A minibinder against a Bacillus 5' nucleotidase

The surface that the binder covers on this NT5C-type 5' nucleotidase consists of a short helical stretch and nearby loops, with both oily and positively charged side chains. Every structure and outcome here comes from a prediction model, not from measurement, and real binding may differ.

Target: MNIGLDIDGTLTKLDRVLEVFNRECKNELTLEDIQYYDLHKCYGVSKDIEKNVWVQYGDYIVKNAVPIKNLRVIVEKFRDISNKIILITSRPKTQREITEAWLKENGVKYDELVFATRDKCFYVPKYNLNVLVDDNPAELMALRNSPFRSVCEGWIIDQPYNKGCYADKRIMFFDDGTMVNILGAQSGRVRG

Starting binder: MSDNEFYAYQYEKDDPYEYLVDKNGKIKRIPAGSVSDSSLYDILELIDKGDDGQRVLFVRKKQ

In silico complex, binder last:
Amino acid sequence: MNIGLDIDGTLTKLDRVLEVFNRECKNELTLEDIQYYDLHKCYGVSKDIEKNVWVQYGDYIVKNAVPIKNLRVIVEKFRDISNKIILITSRPKTQREITEAWLKENGVKYDELVFATRDKCFYVPKYNLNVLVDDNPAELMALRNSPFRSVCEGWIIDQPYNKGCYADKRIMFFDDGTMVNILGAQSGRVRG
Amino acid sequence: MSDNEFYAYQYEKDDPYEYLVDKNGKIKRIPAGSVSDSSLYDILELIDKGDDGQRVLFVRKKQ
């Protein structure tokens, strides 16, 4: 089984994104306030303002990204169920060096690092992906609408901005390095 | 989509392979340039075109 695994919002927390956007947009949003994947909608600013923040501070955000708690344990759980880990990121290719440095510093083991220029489901044939893991609802929607729906599952990482997203699994990470598919617990309540 | 029809995925100009996807989503790797060989395939439609030589073609294999 080959797993396509996202980086931002999946293996990283939003701490640096919130720090930068709160400062630049003069606001004090918390994670719970991020109800849309598109930050300009959350902050009430134009797309151009968001783009300029990413152009100016994107490298800082990436270089100083805060890992999820027990990141190495969580990555090992994905490795235990897989033949290959394909990291697939929407980061610009110009950030390859700082991305590789961050992954090495945090002990993330992977087989391939792909900088996607398309919907990530486009990469299913080349890497024989059976699972695509992402926090971005648009990536899972594109997978669901692709020819690969029958051979590749979409797993959404639970975030405030993706509550309505259909996924084959909805994953919550806990600080002790456990991960839970909360769709299996939907009849009751989510437990940590 | 019939048994002899495929989506052909092309990723990079220097990729040695093209990737055929059948009606069931099964993936087969073939040598680059195979679907442009008119003795082997008919190109029925350009489905999608991306950057850096990325393409998705709808093709029919000749019998």
């Amino acid at each position: 089984m080959n797993i396509g695994l996202d980086i931002d919002g999946t293996l990283t927390k939003l701490d640096r994104v919130l720090e930068v956007f709160n400062r630049e947009c003069k606001n004090e949003l918390t994670l719970e306030d991020i109800q849309y994947y598109d930050l300009h909608k959350c902050y009430g600013v134009s797309k151009d303002i968001e783009k300029n923040v990413w152009v100016q501070y994107g490298d800082y955000i990436v270089k100083n990204a805060v890992p999820i708690k027990n990141l190495r344990v969580i990555v090992e759980k994905f490795r235990d169920i897989s033949n290959k880990i394909i990291l697939i990121t929407s980061r610009p290719k110009t950030q390859r060096e700082i991305t590789e440095a961050w992954l090495k510093e945090n002990g993330v083991k992977y087989d391939e690092l792909v900088f996607a220029t398309r919907d990530k489901c486009f990469y299913v044939p080349k890497y024989n992906l059976n699972v695509l893991v992402d926090d971005n609802p648009a990536e899972l929607m594109a997978l669901r609408n692709s020819p690969f729906r029958s051979v590749c599952e979409g797993w959404i990482i639970d975030q405030p901005y993706n509550k309505g997203c259909y996924a084959d699994k909805r994953i919550m990470f806990f600080d002790d390095g456990t991960m839970v598919n909360i769709l299996g617990a939907q009849s009751g309540r989510v437990r940590g | 989509m019939s048994d002899n029809e495929f989506y052909a995925y092309q990723y990079e100009k220097d990729d040695p392979y093209e990737y055929l996807v059948d009606k069931n989503g099964k993936i087969k790797r073939i040598p680059a340039g195979s679907v442009s060989d008119s003795s082997l395939y008919d190109i029925l439609e350009l489905i999608d075109k991306g950057d850096d030589g990325q393409r998705v073609l709808f093709v029919r294999k000749k019998q």

All replacements are in the 63-residue binder, and every residue numbered higher belongs to the target. Each mutant is compared with the baseline, the best design so far.

At the start, binder residues Tyr9, Tyr11, Tyr19, Val21, Ile27, Gln54 and Val56 cover a patch that includes the target's Phe122, Pro125 and Phe148. Asp15 pairs with Lys126, and Asp48 with Arg118.

Problem: With aspartate in place of Tyr11 and asparagine in place of Gln54, does the binder become less sticky?

Solution: Yes, it is predicted to be far less sticky. In the baseline, loop residue Tyr11 lies against Phe122, Tyr123, Pro125 and Lys126 and hydrogen-bonds to the target's backbone, while Gln54 rests on Phe122. The mutant has no reliable pose, perhaps because both shorter side chains cover less surface.

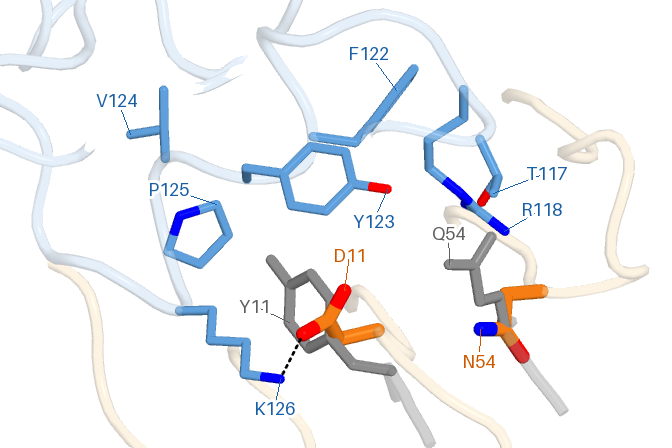
Aspartate 11 and asparagine 54 near Arg118, Phe122 and Lys126, with old side chains gray, new ones orange and target residues blue. Throughout, dashed lines are the polar contacts of just the one model drawn; the description keeps to bonds found in a majority of the models.

Problem: Do isoleucine in place of Tyr11 and arginine in place of Glu12 reduce the binder's hold?

Solution: Yes, the predicted hold is reduced, and the placement becomes uncertain. Isoleucine is oily but cannot supply tyrosine's side-chain hydrogen bonds. Glu12 only grazes Lys126, yet arginine there may be repelled.

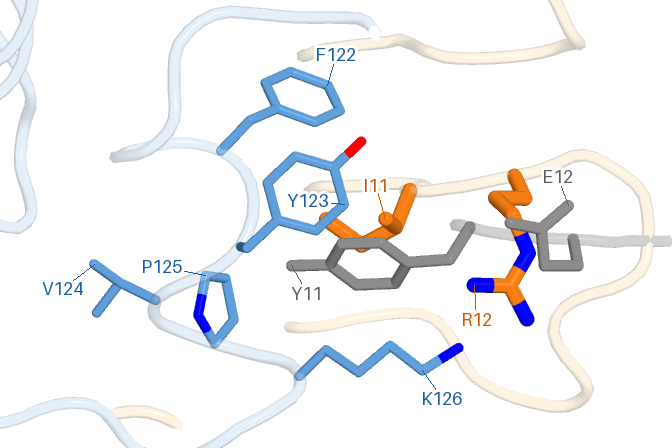
Isoleucine 11 and arginine 12 near Phe122, Tyr123 and Lys126.

Problem: Would asparagine in place of Gln10 and leucine in place of Val21 improve our design?

Solution: No, a setback is predicted, with no dependable pose. Gln10 hardly meets Phe122, whereas Val21, on the second strand, sits against Pro125 and Phe148. The larger leucine may crowd that spot.

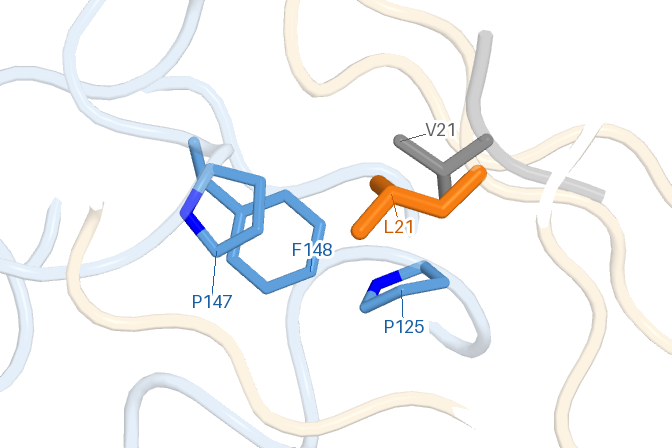
Leucine 21, laid onto the baseline pose, near Pro125, Pro147 and Phe148.

Problem: With threonine in place of Tyr7 and isoleucine in place of Glu12, is the binder less sticky?

Solution: Yes, computed stickiness falls sharply, and the model cannot settle on a placement. Tyr7 only brushes Pro147, and Glu12 only brushes Lys126, so the contacts do not explain so large a loss.

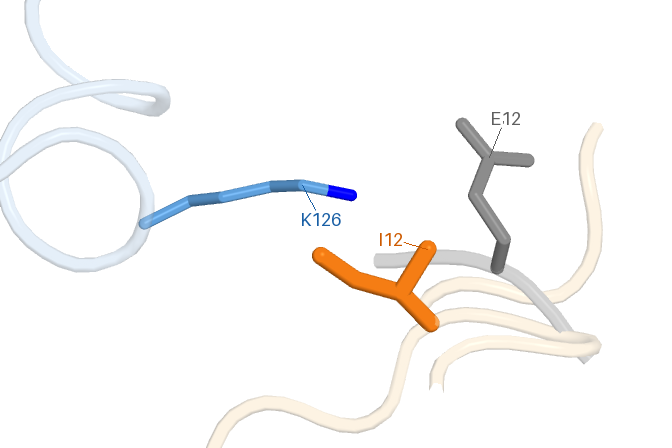
Isoleucine 12, laid onto the baseline pose, near Lys126.

Problem: Do lysine in place of Ala32 and methionine in place of Gln54 loosen the hold?

Solution: No, the predicted hold becomes much firmer, and this mutant is the new baseline. Position 32 makes no lasting target contact either way. Met54, on the fifth strand, keeps glutamine's contact with Phe122 and adds a backbone hydrogen bond to Arg118. The binder's Asp52 also gains a hydrogen bond to Thr117 and a salt bridge with Arg118. Flexible, nonpolar methionine may settle better against the phenylalanine ring, drawing this edge closer.

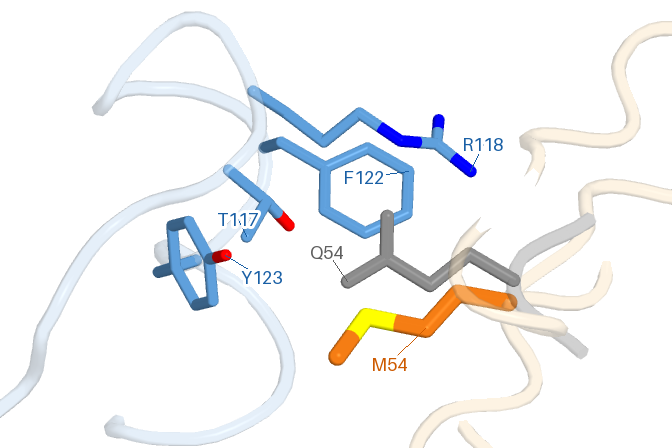
Methionine 54 near Thr117, Arg118, Phe122 and Tyr123.

Problem: Would aspartate in place of Asn24 and glutamine in place of Met54 be an improvement?

Solution: No, the model predicts a large setback. Position 24 keeps its backbone hydrogen bond to Ser150, and Tyr7 gains contact with Pro147. Gln54 still touches Phe122, but its bond to Arg118 and both new Asp52 bonds vanish. Since Lys32 remains, this points toward methionine as the source of the earlier gain, though Asp24 may also carry a cost.

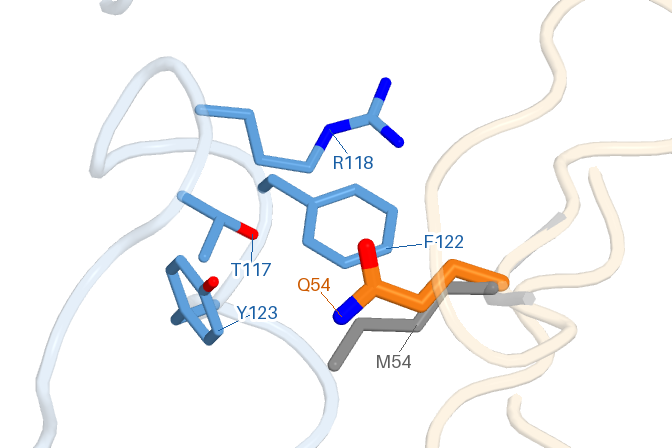
Glutamine 54 near Thr117, Arg118 and Phe122.

Problem: With threonine in place of Ile27 and valine in place of Ile47, does stickiness drop?

Solution: No, the binder is predicted to be stickier, and both replacements join the baseline. On the third strand, Ile27 touches Val124 and Pro125, while the smaller threonine touches only Pro125. Position 47 has no persistent target contact before or after. The contacts leave this gain unexplained.

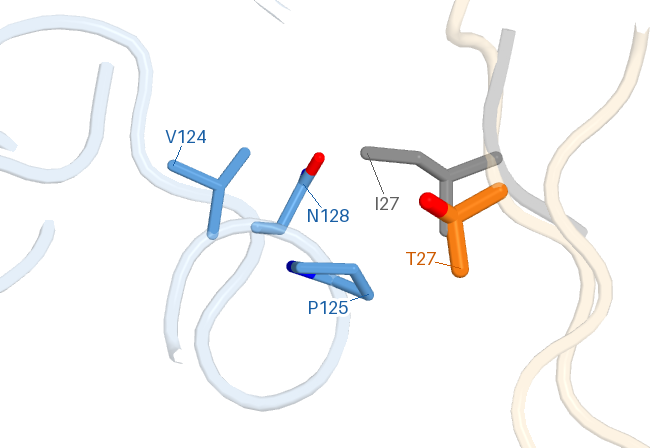
Threonine 27 near Val124, Pro125 and Asn128.

Problem: Do arginine in place of Tyr19 and glutamate in place of Asp52 weaken the hold?

Solution: Yes, the modelled hold is much weaker. Arg19 gives up tyrosine's packing against Pro125 and Lys126, and Glu52 loses aspartate's links to Thr117 and Arg118. Glutamate keeps the charge, so the loop's reach probably matters too. Tyr11 also leaves Tyr123, and new contacts from Tyr7 and Met54 do not compensate.

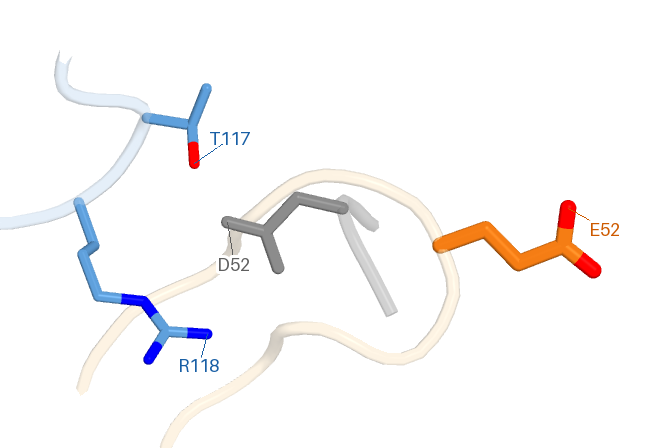
Glutamate 52 near Thr117 and Arg118.

Problem: Would tryptophan in place of Tyr11 and lysine in place of Glu12 give us a better binder?

Solution: No, a much poorer one is predicted. Tryptophan still covers Phe122, Tyr123 and Lys126 but lacks tyrosine's hydrogen bonds to the backbone of Phe122 and Lys126. Lys12, where glutamate has no stable contact, brings a positive charge close to the target's Lys93. Both the missing hydroxyl and repulsion may contribute.

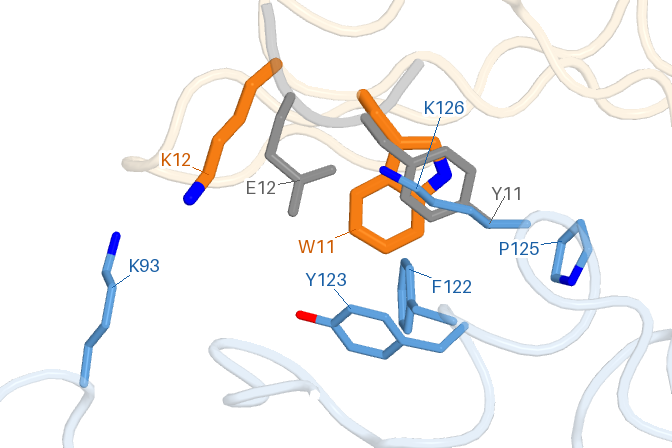
Tryptophan 11 and lysine 12 near Lys93, Phe122, Tyr123 and Lys126.

Problem: With valine in place of Glu12 and methionine in place of Tyr19, is the binder less sticky?

Solution: Yes, far less by prediction, and no trustworthy pose emerges. Methionine removes the second-strand ring that lies on Pro125 and Lys126. Valine removes a negative charge that may suit this lysine-bearing surface even without a steady contact.

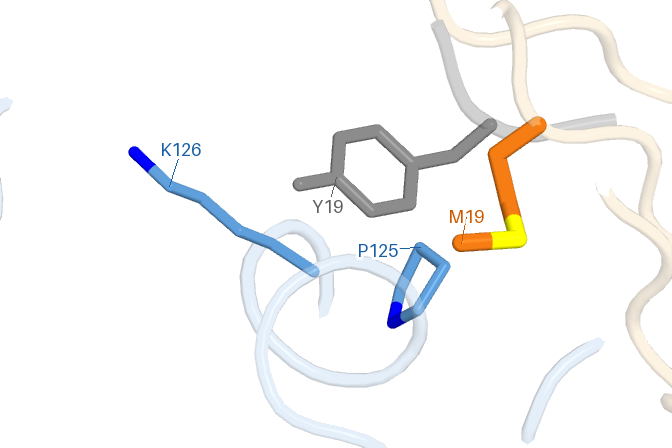
Methionine 19 near Pro125 and Lys126.

Problem: Do threonine in place of Asp48 and glycine in place of Lys49 reduce the hold?

Solution: Yes, the computed hold is reduced. Neutral threonine cannot keep Asp48's salt bridge and only skims Arg118, as position 49 does before and after. Asp52 also lets go of Thr117. The lost charge pair is a likely cause, though glycine may also loosen the fourth strand.

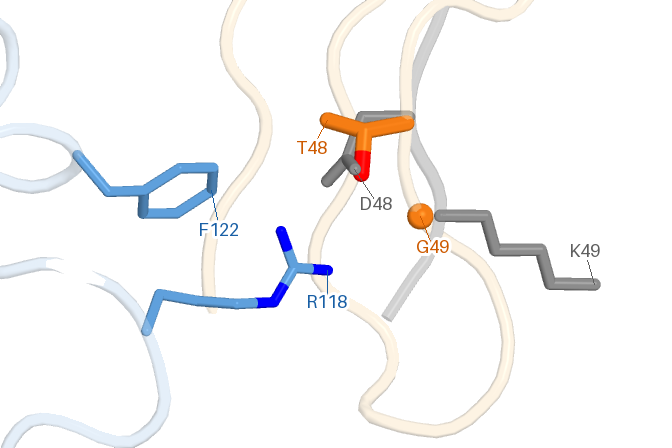
Threonine 48 and glycine 49 near Arg118 and Phe122.

Problem: Would glutamate in place of Tyr11 and methionine in place of Val56 improve the design?

Solution: No, the prediction is a large setback, with the binder's position left in doubt. Glutamate might seem a partner for Lys126, but it removes the ring and hydroxyl that engage the helix. Methionine may also be too long where Val56 meets Phe122.

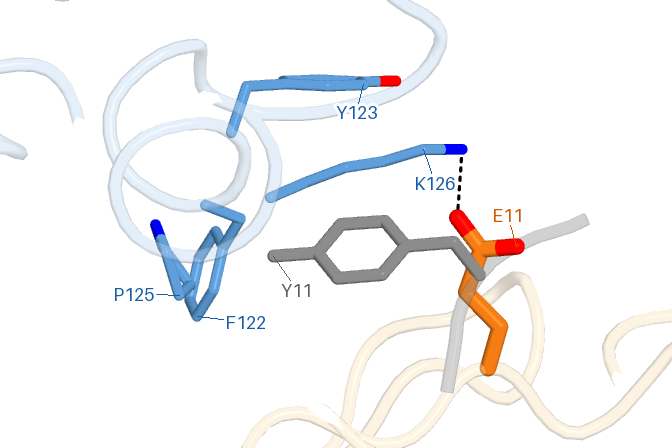
Glutamate 11 near Phe122, Tyr123, Pro125 and Lys126.

Problem: With tryptophan in place of Glu12 and tyrosine in place of Met54, does the binder lose stickiness?

Solution: Yes, it is expected to lose a great deal, and it finds no convincing pose. A rigid ring may not fit where Met54 nestles against Phe122 and bonds to Arg118. Position 12 again loses its charge, so the causes cannot be separated.

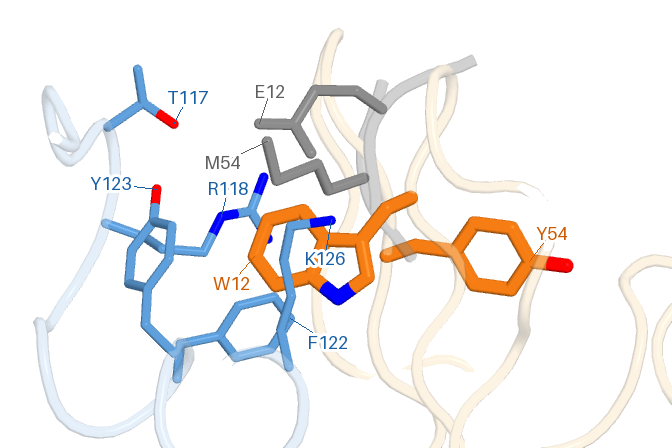
Tyrosine 54 and tryptophan 12 near Arg118, Phe122, Tyr123 and Lys126.

Problem: Do proline in place of Gly25 and valine in place of Ile30 loosen the hold?

Solution: No, the predicted hold becomes firmer, and this mutant becomes the baseline. Gly25 only grazes Pro147, Phe148 and Val151, whereas proline packs against Val151 and may stiffen the binder's loop. The gain comes despite the loss of Asn24's backbone bond to Ser150. Position 30 makes no steady target contact, though an indirect effect is possible.

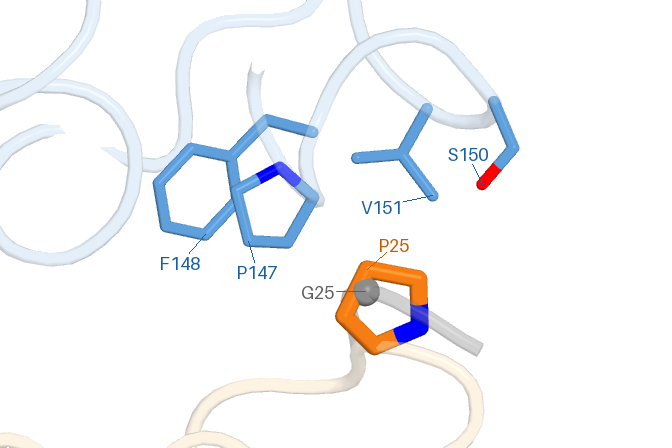
Proline 25 near Pro147, Phe148, Ser150 and Val151.

Problem: Would histidine in place of both Pro25 and Asp48 be a step forward?

Solution: No, it is computed to be a long step back. His25 keeps the Val151 contact and adds Pro147, but His48 trades the salt bridge with Arg118 for a hydrogen bond. Tyr9 leaves Phe122, Asp52 no longer packs against Arg118, and Met54 loses its backbone bond. An extra touch at one edge apparently cannot repay losses at the other.

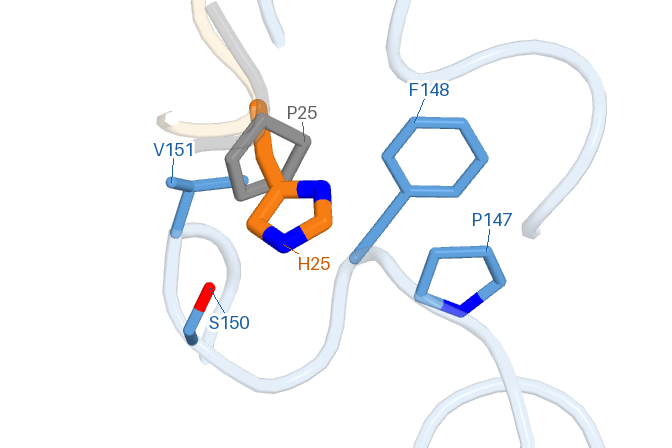
Histidine 25 near Pro147, Phe148, Ser150 and Val151.

Problem: With glutamate in place of Asp15 and phenylalanine in place of Tyr19, is the binder less sticky?

Solution: Yes, predicted stickiness drops steeply, and the pose is unreliable. Asp15 forms a salt bridge with Lys126, while Tyr19 lies against that lysine and Pro125. Both replacements are conservative, so the acid's length, the ring's hydroxyl or both may matter.

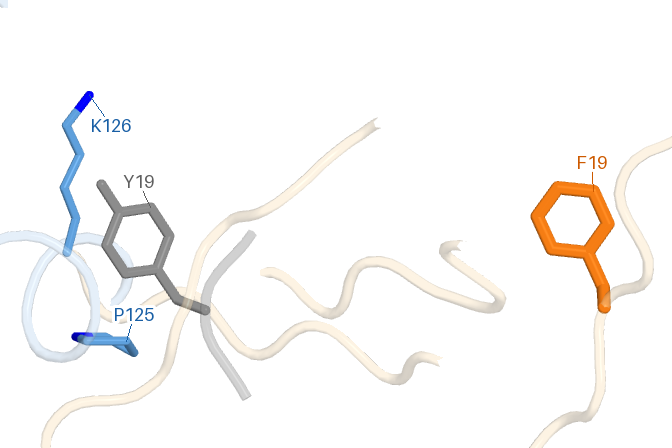
Phenylalanine 19, laid onto the baseline pose, near Pro125 and Lys126.

Problem: Do valine in place of Pro25 and asparagine in place of Met54 reduce the hold?

Solution: Yes, the modelled hold is reduced. Val25 touches Phe148 as well as Val151, but lacks proline's rigidity. Asn54 still meets Phe122 yet loses the backbone bond to Arg118, and Val56 slips off Phe122. As with glutamine, a polar amide seems to seat this strand less well than methionine.

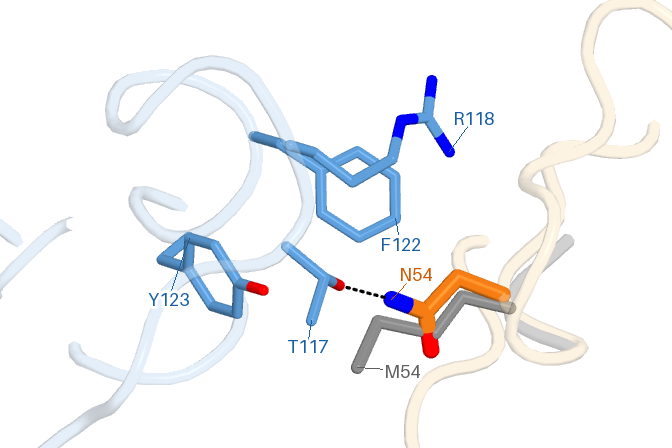
Asparagine 54 near Thr117, Arg118, Phe122 and Tyr123.

The best design is therefore the last baseline, carrying Pro25, Thr27, Val30, Lys32, Val47 and Met54. It is predicted to bind far better than the start, with a confidently modelled interface.

Final binder: MSDNEFYAYQYEKDDPYEYLVDKNPKTKRVPKGSVSDSSLYDILELVDKGDDGMRVLFVRKKQ

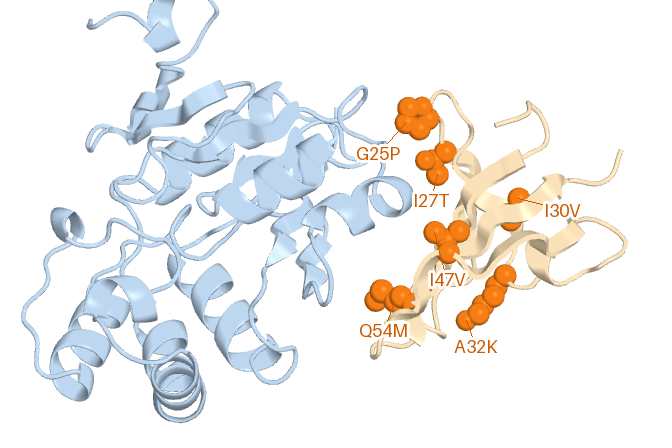
The final complex, with the target pale blue, the binder pale orange and side chains that differ from the start as orange spheres.

What does this target want from a binder? Since replacements come in pairs, each preference is an inference. The predictions favor a close-fitting cover over Phe122, Pro125 and Phe148: tyrosines at binder positions 9, 11 and 19, compact valines at 21 and 56, and flexible methionine at 54. Tyr11 offers both packing and hydrogen bonds to the target's backbone. At the rim, they favor proline at 25 against Val151 and accept threonine at 27 against Pro125.

Around that patch, the predictions favor acids facing the target's positive charges: Asp48 and Asp52 at Arg118, Asp15 at Lys126, and Glu12, which pairs with Lys93 in the final model. They argue against replacing Tyr11 or Tyr19, putting an amide or a ring at 54, removing or lengthening these acids, and bringing a positive charge near Lys93.